Binder design against an HPt domain-containing protein from Chromatiaceae

Target sequence: MSPNPVSQFDSLSARDEESALESAGDDAALAAELFEALIMGLPAEIESLRACLGESDWPGLAEYAHQTRGATRYCGVPALDAAIEALERAARASDPLRCSEGLAQVEVQVKRLVEP

Starting binder sequence: NEKAAKEKKKKELKALISDVFDWGFFQSRRKMERRVRKLRRSGGSQAEIEEAIRVFEDRVAELTAYRERLFAGVDARLA

In silico complex, binder last:
């Protein structure tokens, strides 16, 4: 697993349209629909991650992060996907500081994706 | 065989669509479960609990219809 320094997240693109298109079998309409579905679901996801963090629910945090990767891995969002992976790993380690930092990074990468 | 390749691609794309929507279903279920748990702990009425479940069922129906629309699009484009 690649290390996840702050500079590594910044060096990953927010949106990789070529990857998104390839995942969708070169179906541009499908790639656009899946990206829209992801974007529409992210606010509720952030709310859920914050709730888990605030309750010190590390198993719940890991579960939400894991499920989110089922969506992010297909939508050409490498920076967000990496941030979610790092958050999942922190939650499985039950490491409160790493989880807090990880969620902050997920929020940064969501903003980077929707507010270019 | 070209027909077999198209069927494999349809199946793969539908699996991908399913993965994205399973995330939505998961979120909706967990939100409903937390709301019901909170209502039960605070002495919420049976009517309030039934409303929370109905909201979840409506959301599931919305997501299902959306997923089916994407499935239909894949079928049409690879017909």
């Amino acid at each position: 697993m690649s290390p996840n320094p702050v500079s590594q997240f910044d060096s990953l693109s927010a949106r990789d349209e070529e990857s998104a298109l390839e995942s969708a079998g070169d179906d541009a309409a499908l790639a656009a629909e899946l990206f829209e579905a992801l974007i529409m679901g992210l606010p509720a996801e952030i709310e859920s991650l914050r709730a888990c963090l605030g309750e010190s629910d590390w198993p719940g945090l890991a579960e939400y992060a894991h499920q989110t990767r089922g969506a992010t891995r297909y939508c050409g969002v490498p920076a967000l996907d990496a941030a979610i992976e790092a958050l999942e790993r922190a939650a499985r380690a039950s490491d409160p500081l790493r989880c807090s930092e990880g969620l902050a990074q997920v929020e940064v990468q969501v903003k980077r994706l929707v507010e270019p | 065989n070209e027909k077999a390749a198209k069927e494999k691609k349809k199946k793969e794309l539908k699996a991908l669509i399913s993965d994205v929507f399973d995330w939505g279903f998961f979120q909706s279920r967990r939100k409903m479960e937390r709301r019901v748990r909170k209502l039960r702990r605070s002495g919420g009425s049976q009517a309030e609990i039934e409303e929370a479940i109905r909201v979840f069922e409506d959301r599931v129906a919305e997501l299902t219809a959306y997923r089916e629309r994407l499935f239909a699009g894949v079928d049409a484009r690879l017909a």

All structures and effects on binding described here came from a predictive model, not from laboratory measurement.

1. The starting binder, the first baseline, received threonine in place of Lys9, leucine in place of Trp23 and lysine in place of Leu70. Lys9 had hydrogen-bonded to the backbone of target Gly25, and Leu70 had rested against target Glu33. Trp23 had touched target Leu38, Gly41, Leu42, Glu45, Gln67, Thr68 and Ala71, with a hydrogen bond to Thr68. Predicted affinity fell sharply, and the binder could not be placed reliably. Losing the broad indole ring was a plausible cause, though the edits were not tested separately.

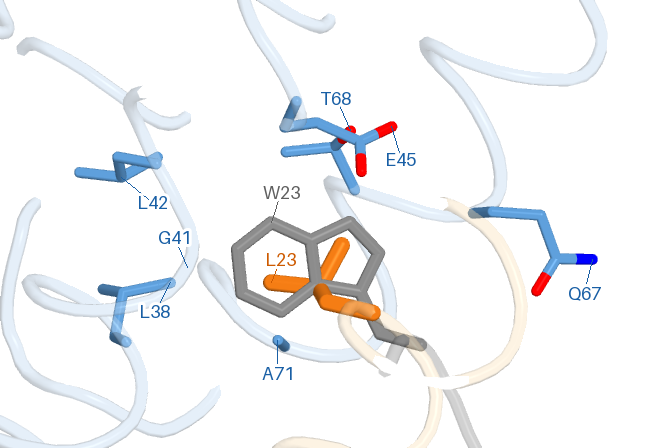
Leucine (orange) in place of binder Trp23 (gray), among target residues (blue) including Leu38, Leu42, Glu45 and Thr68. In every panel, a dashed line is a polar contact in that particular model; the text goes by what most predictions agree on, which may be fewer bonds.

2. This design had leucine in place of Lys9, tyrosine in place of Phe26 and glycine in place of Leu70. Phe26 had lain against target Glu63, Tyr64 and Gln67, while Lys9 and Leu70 had met target Gly25 and Glu33, respectively. Predicted affinity decreased greatly, and no dependable binding arrangement emerged. Glycine may have loosened the binder's second helix, but no single edit could be blamed.

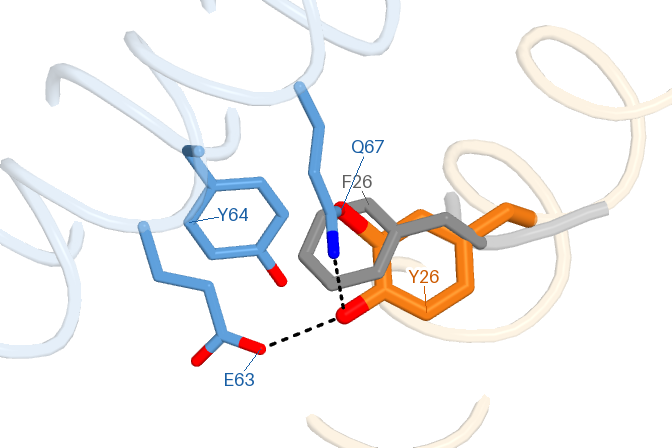
Tyrosine in place of binder Phe26, with target Glu63, Tyr64 and Gln67.

3. Alanine was tried in place of Arg30, a residue of the binder's first helix that had formed a salt bridge with target Glu63 and touched target Tyr64. Predicted affinity was about the same, and the baseline was kept. Alanine still reached Tyr64, so the lost salt bridge apparently contributed little.

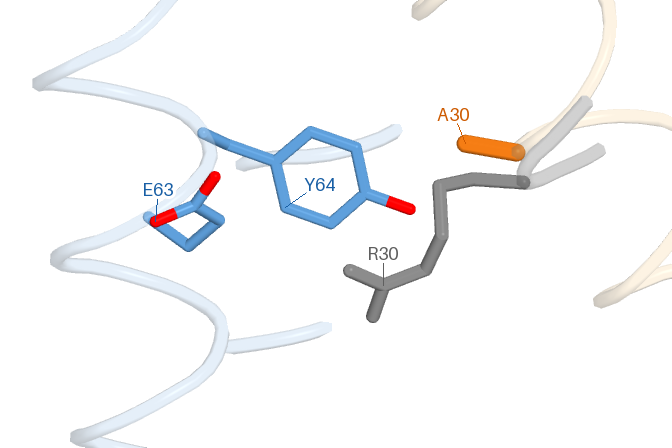
Alanine in place of binder Arg30, with target Glu63 and Tyr64.

4. On the binder's second helix, leucine went in place of Tyr66, which had hydrogen-bonded to target Glu33. The edit was predicted to destabilize the complex. Leucine only grazed Glu33, and the loss of tyrosine's reach and hydroxyl group probably accounted for the decline.

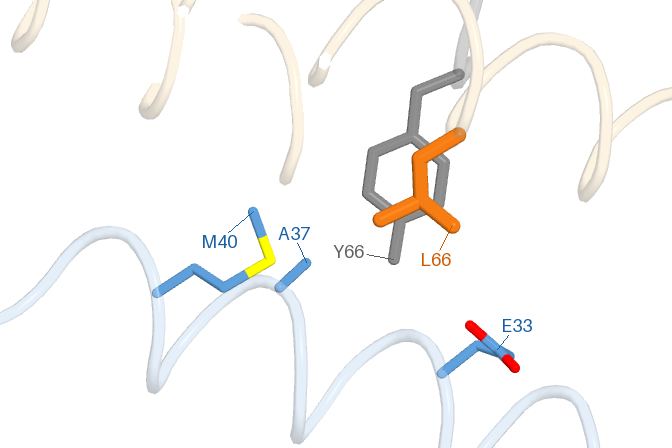
Leucine in place of binder Tyr66, with target Glu33, Ala37 and Met40.

5. Methionine in place of Arg30 again changed the binder residue that had met target Glu63 and Tyr64. Predicted affinity held roughly steady, and the edit was not retained. Like alanine, methionine kept the Tyr64 contact without the salt bridge, suggesting that this position needed no positive charge.

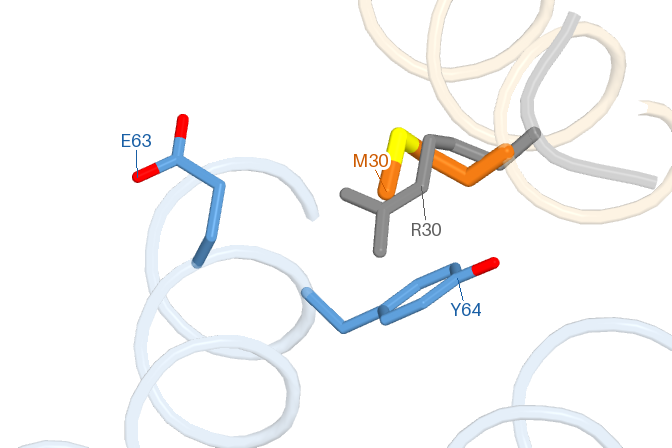
Methionine in place of binder Arg30, with target Glu63 and Tyr64.

6. Near the end of the binder's second helix, isoleucine stood in place of Arg77, a salt-bridge partner of Asp27 in a target loop. Predicted affinity fell. Isoleucine scarcely reached Asp27, and a short, nonpolar side chain presumably suited that carboxylate less than a long, positive one.

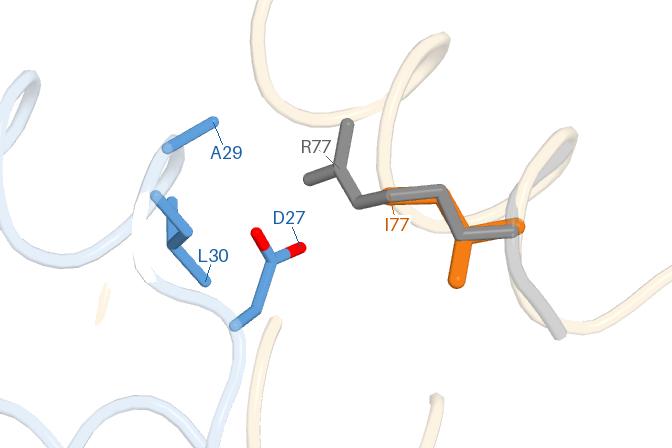
Isoleucine in place of binder Arg77, with target Asp27, Ala29 and Leu30.

7. The next design put phenylalanine in place of Val20, which had touched target Leu34 and Ala71 from the binder's first helix. Predicted affinity increased, and this became the baseline. The ring kept both contacts and added target Ala37, Leu38 and Cys75. It probably filled a hydrophobic space between target helices that valine had left partly empty.

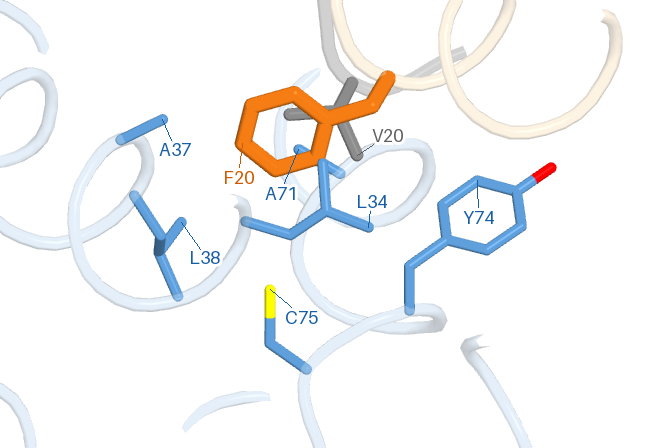
Phenylalanine in place of binder Val20, with target Leu34, Ala37, Leu38, Ala71, Tyr74 and Cys75.

8. Methionine was then tried in place of Phe20, the binder ring lying among target Leu34, Ala37, Leu38, Ala71 and Cys75. A decrease in predicted affinity followed. Methionine lost touch with Leu38 and Cys75, which valine had also missed, suggesting that the broad, rigid ring filled this space better than either.

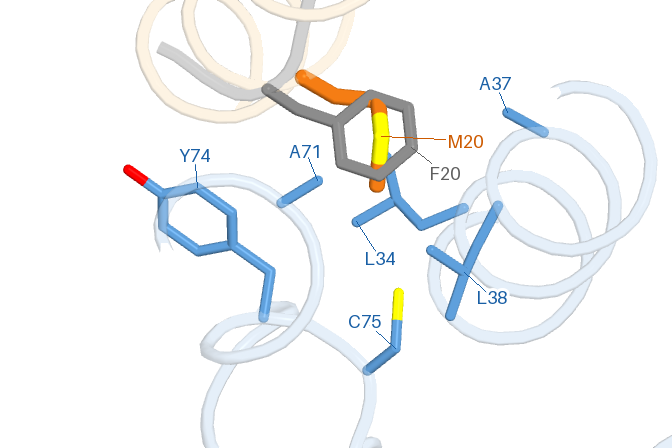
Methionine in place of binder Phe20, with target Leu34, Ala37, Leu38, Ala71 and Cys75.

9. Serine went in place of Gln27, a binder residue that had hydrogen-bonded to target Glu45. The edit was predicted to stabilize the complex and joined Phe20 in the baseline. Serine kept the hydrogen bond, while binder Lys31 and Arg34 gained contacts with target Tyr64. The smaller side chain may have let this stretch of helix settle closer to the target.

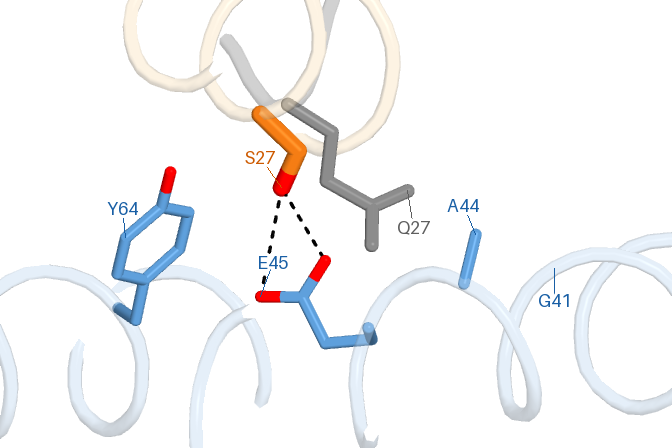
Serine in place of binder Gln27, with target Gly41, Ala44, Glu45 and Tyr64.

10. This design carried tyrosine in place of Leu16, which had rested against target Ala24 and Tyr74. Predicted affinity fell steeply. Tyrosine added target Ser23 and Leu34 as neighbours and hydrogen-bonded to the Tyr74 backbone. However, binder Leu13 left target Asp27 and Leu30, and binder Asp19 lost its hydrogen bond to Tyr74. The larger ring seemed to gain contacts by displacing those around it.

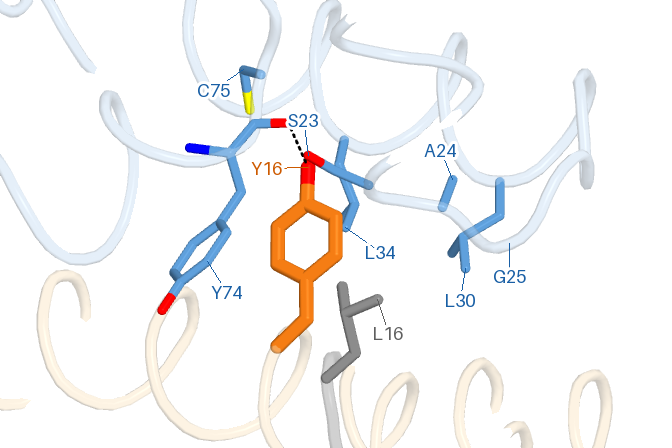
Tyrosine in place of binder Leu16, with target Ser23, Ala24, Leu30, Leu34 and Tyr74.

11. Three binder edits came together: glutamine in place of Ser27, arginine in place of Lys38 and tryptophan in place of Tyr66. The old residues had contacted target Glu45, Glu55 and Ala37, respectively. The combination was predicted to destabilize the complex severely. Glutamine hydrogen-bonded to target Gly41 and Glu45, and tryptophan to target Glu33, while arginine found no lasting partner. Undoing the serine edit probably contributed, but the share of each edit was unknown.

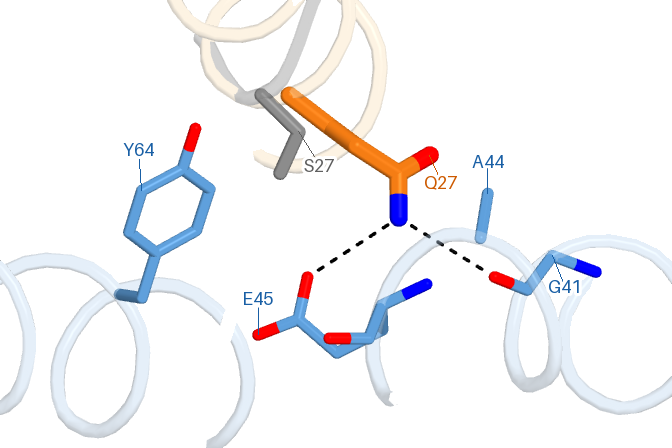
Glutamine in place of binder Ser27, with target Gly41, Ala44, Glu45 and Tyr64.

12. Tryptophan was put in place of Leu13, a binder residue that had touched target Asp27 and Leu30. Predicted affinity decreased sharply. Tryptophan touched the same pair, and the only loss was a distant contact between binder Phe26 and target Tyr64. Excess bulk was a possibility, but the contacts did not explain so large a fall.

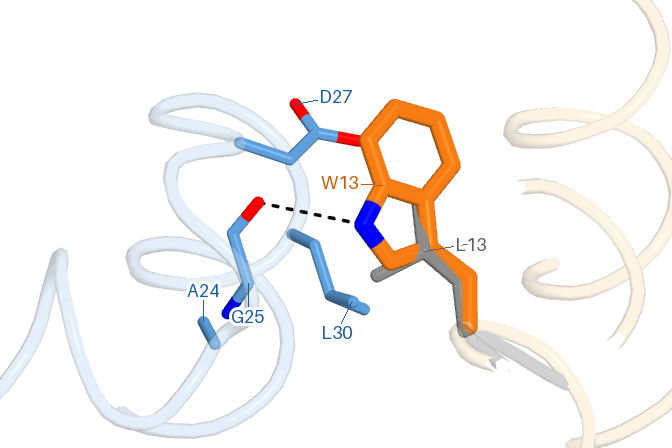
Tryptophan in place of binder Leu13, with target Ala24, Gly25, Asp27 and Leu30.

13. The binder next received valine in place of Leu16, methionine in place of Lys38 and lysine in place of Arg77. Leu16 had touched target Ala24 and Tyr74, Lys38 had paired with target Glu55, and Arg77 had formed salt bridges with target Asp27 and Glu33. Predicted affinity fell. Valine kept only Tyr74, methionine made no consistent contact, and lysine paired only with Asp27. Reduced reach at binder positions 16 and 77 may have mattered, though neither edit was isolated.

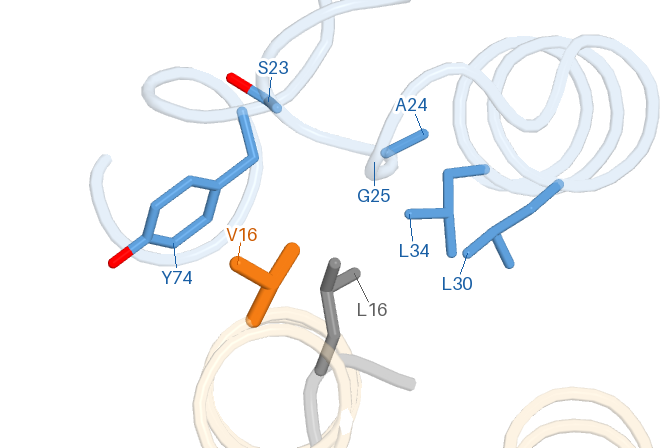
Valine in place of binder Leu16, with target Ser23, Ala24, Leu34 and Tyr74.

14. Isoleucine went in place of Lys9, the binder residue hydrogen-bonded to the backbone of target Gly25. There was a large decrease in predicted affinity. Isoleucine did not hold on to the target, and binder Leu13 and Leu16 changed partners. Lysine probably anchored this end of the helix, consistent with the first two designs, which also lacked it.

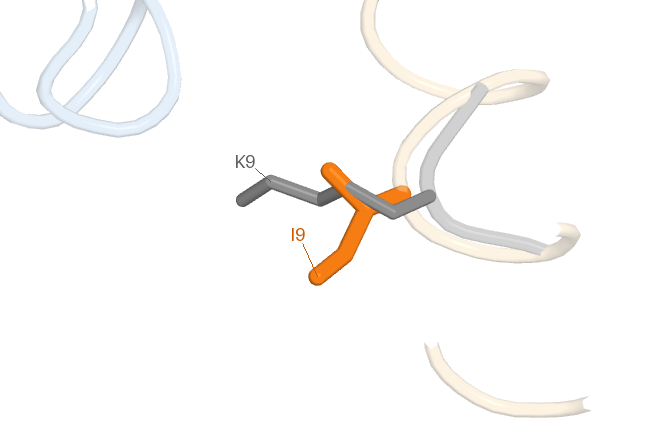
Isoleucine in place of binder Lys9, with the old binder laid onto the new pose and no target residue near enough to draw.

15. Valine was tried in place of Asp19, which had formed a salt bridge with target Arg73 and a hydrogen bond with target Tyr74. Predicted affinity hardly moved, so the baseline stood. Valine lay against Tyr74 with neither polar interaction. Those bonds may have offered little net benefit, since polar groups must give up water to form them.

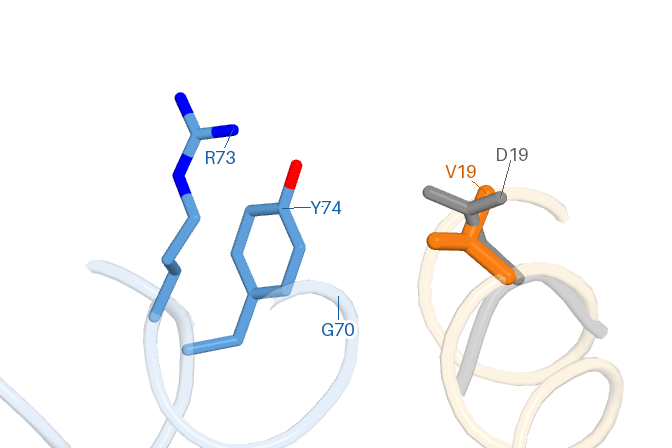
Valine in place of binder Asp19, with target Gly70, Arg73 and Tyr74.

16. This design combined isoleucine in place of Phe26, methionine in place of Arg30 and arginine in place of Lys31. Phe26 had touched target Glu63, Tyr64 and Gln67, Arg30 had met Glu63 and Tyr64, and the Lys31 backbone had hydrogen-bonded to Tyr64. Predicted affinity rose, and all three edits entered the baseline. Isoleucine touched only Gln67, and methionine lay against Glu63 and Tyr64. Arg31 kept the backbone bond, packed against target Ala44, Ser48 and Tyr64, and added a salt bridge to target Glu45 and a hydrogen bond to Ser48. That network was a plausible source of the gain, but only methionine had been tried alone, with little effect.

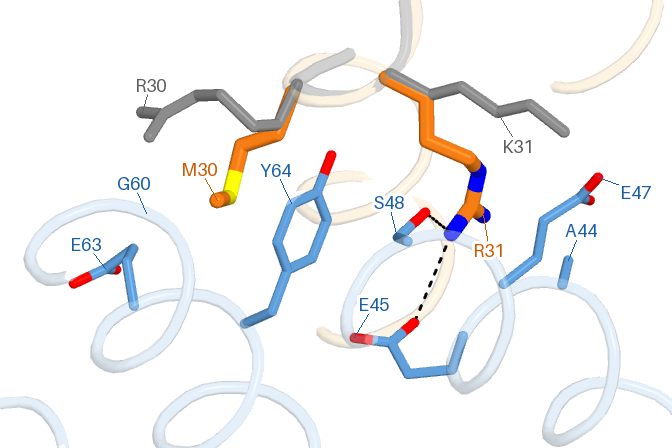
Arginine in place of binder Lys31 and methionine in place of binder Arg30, with target Ala44, Glu45, Ser48, Glu63 and Tyr64.

17. The binder then took tyrosine in place of Leu16, leucine in place of Asp19 and isoleucine in place of Arg34. Leu16 had touched target Ala24 and Tyr74, Asp19 had hydrogen-bonded to Tyr74, and Arg34 had paired with target Glu55 and Asp57 while touching target Tyr64. These edits were predicted to destabilize the complex. Tyrosine again spread over more of the target, whereas leucine and isoleucine kept only packing against Tyr74 and Tyr64, respectively. Its earlier result made tyrosine a likely cause, though the lost salt bridges may also have counted.

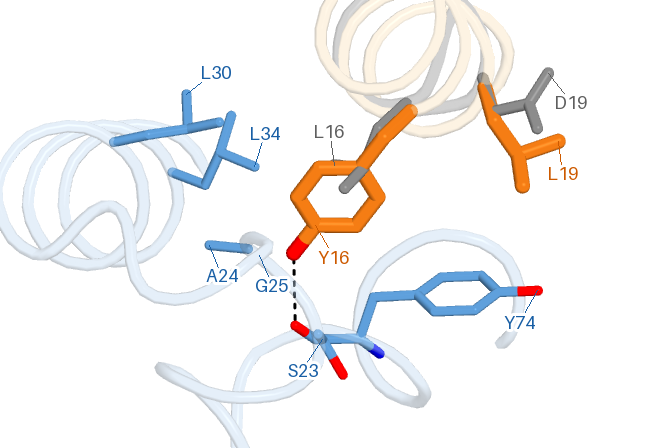
Tyrosine in place of binder Leu16 and leucine in place of binder Asp19, with target Ser23, Ala24, Leu30, Leu34 and Tyr74.

18. Glutamate in place of Lys38 reversed the charge of a binder residue that had formed a salt bridge with target Glu55. Predicted affinity was essentially unchanged, and lysine was retained. The new carboxylate sat near the like charge of Glu55, perhaps tolerated because water screened the pair at the edge of the interface.

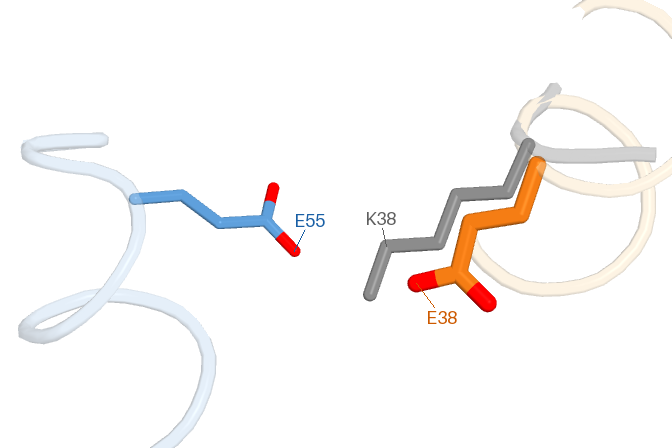
Glutamate in place of binder Lys38, with target Glu55.

The best design overall was design 16, which differed from the start by Phe20, Ile26, Ser27, Met30 and Arg31. Its predicted affinity was far higher than that of the starting binder, and its interface was modelled with confidence.

Final binder sequence: NEKAAKEKKKKELKALISDFFDWGFISSRMRMERRVRKLRRSGGSQAEIEEAIRVFEDRVAELTAYRERLFAGVDARLA

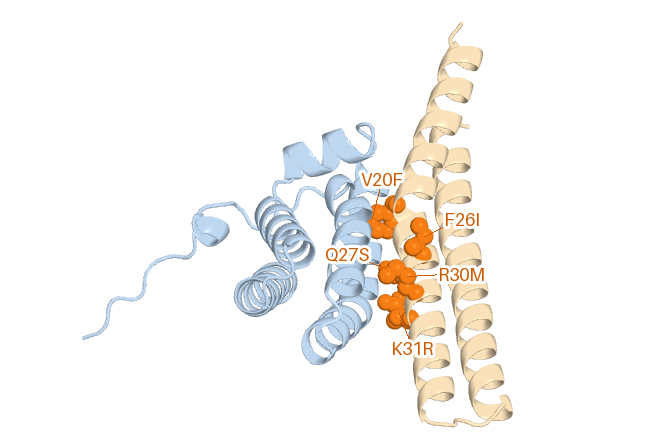
The whole final complex, with the target pale blue, the binder pale orange and the side chains that differ from the start as orange spheres.

The predictions favored a binder with an aromatic centre on its first helix: Phe20 against target Leu34, Ala37, Leu38, Ala71 and Cys75, and probably Trp23 beside it, although that residue was never edited alone. Further along, they favored a small hydrogen-bonding serine at binder position 27, facing target Glu45. Binder Ile26, Met30 and Arg31 were favored as a set, with the arginine reaching target Glu45 and Ser48.

Around the target loop holding Gly25 and Asp27, the predictions favored lysine at binder position 9, medium-sized leucines at 13 and 16, and arginine at 77, along with tyrosine at 66 on the second helix. They disfavored bulky aromatics at binder positions 13 and 16, valine or methionine at 20, and aliphatic replacements at 9, 66 and 77. The salt bridges at binder positions 19, 30 and 38 could each be given up with little change in predicted affinity.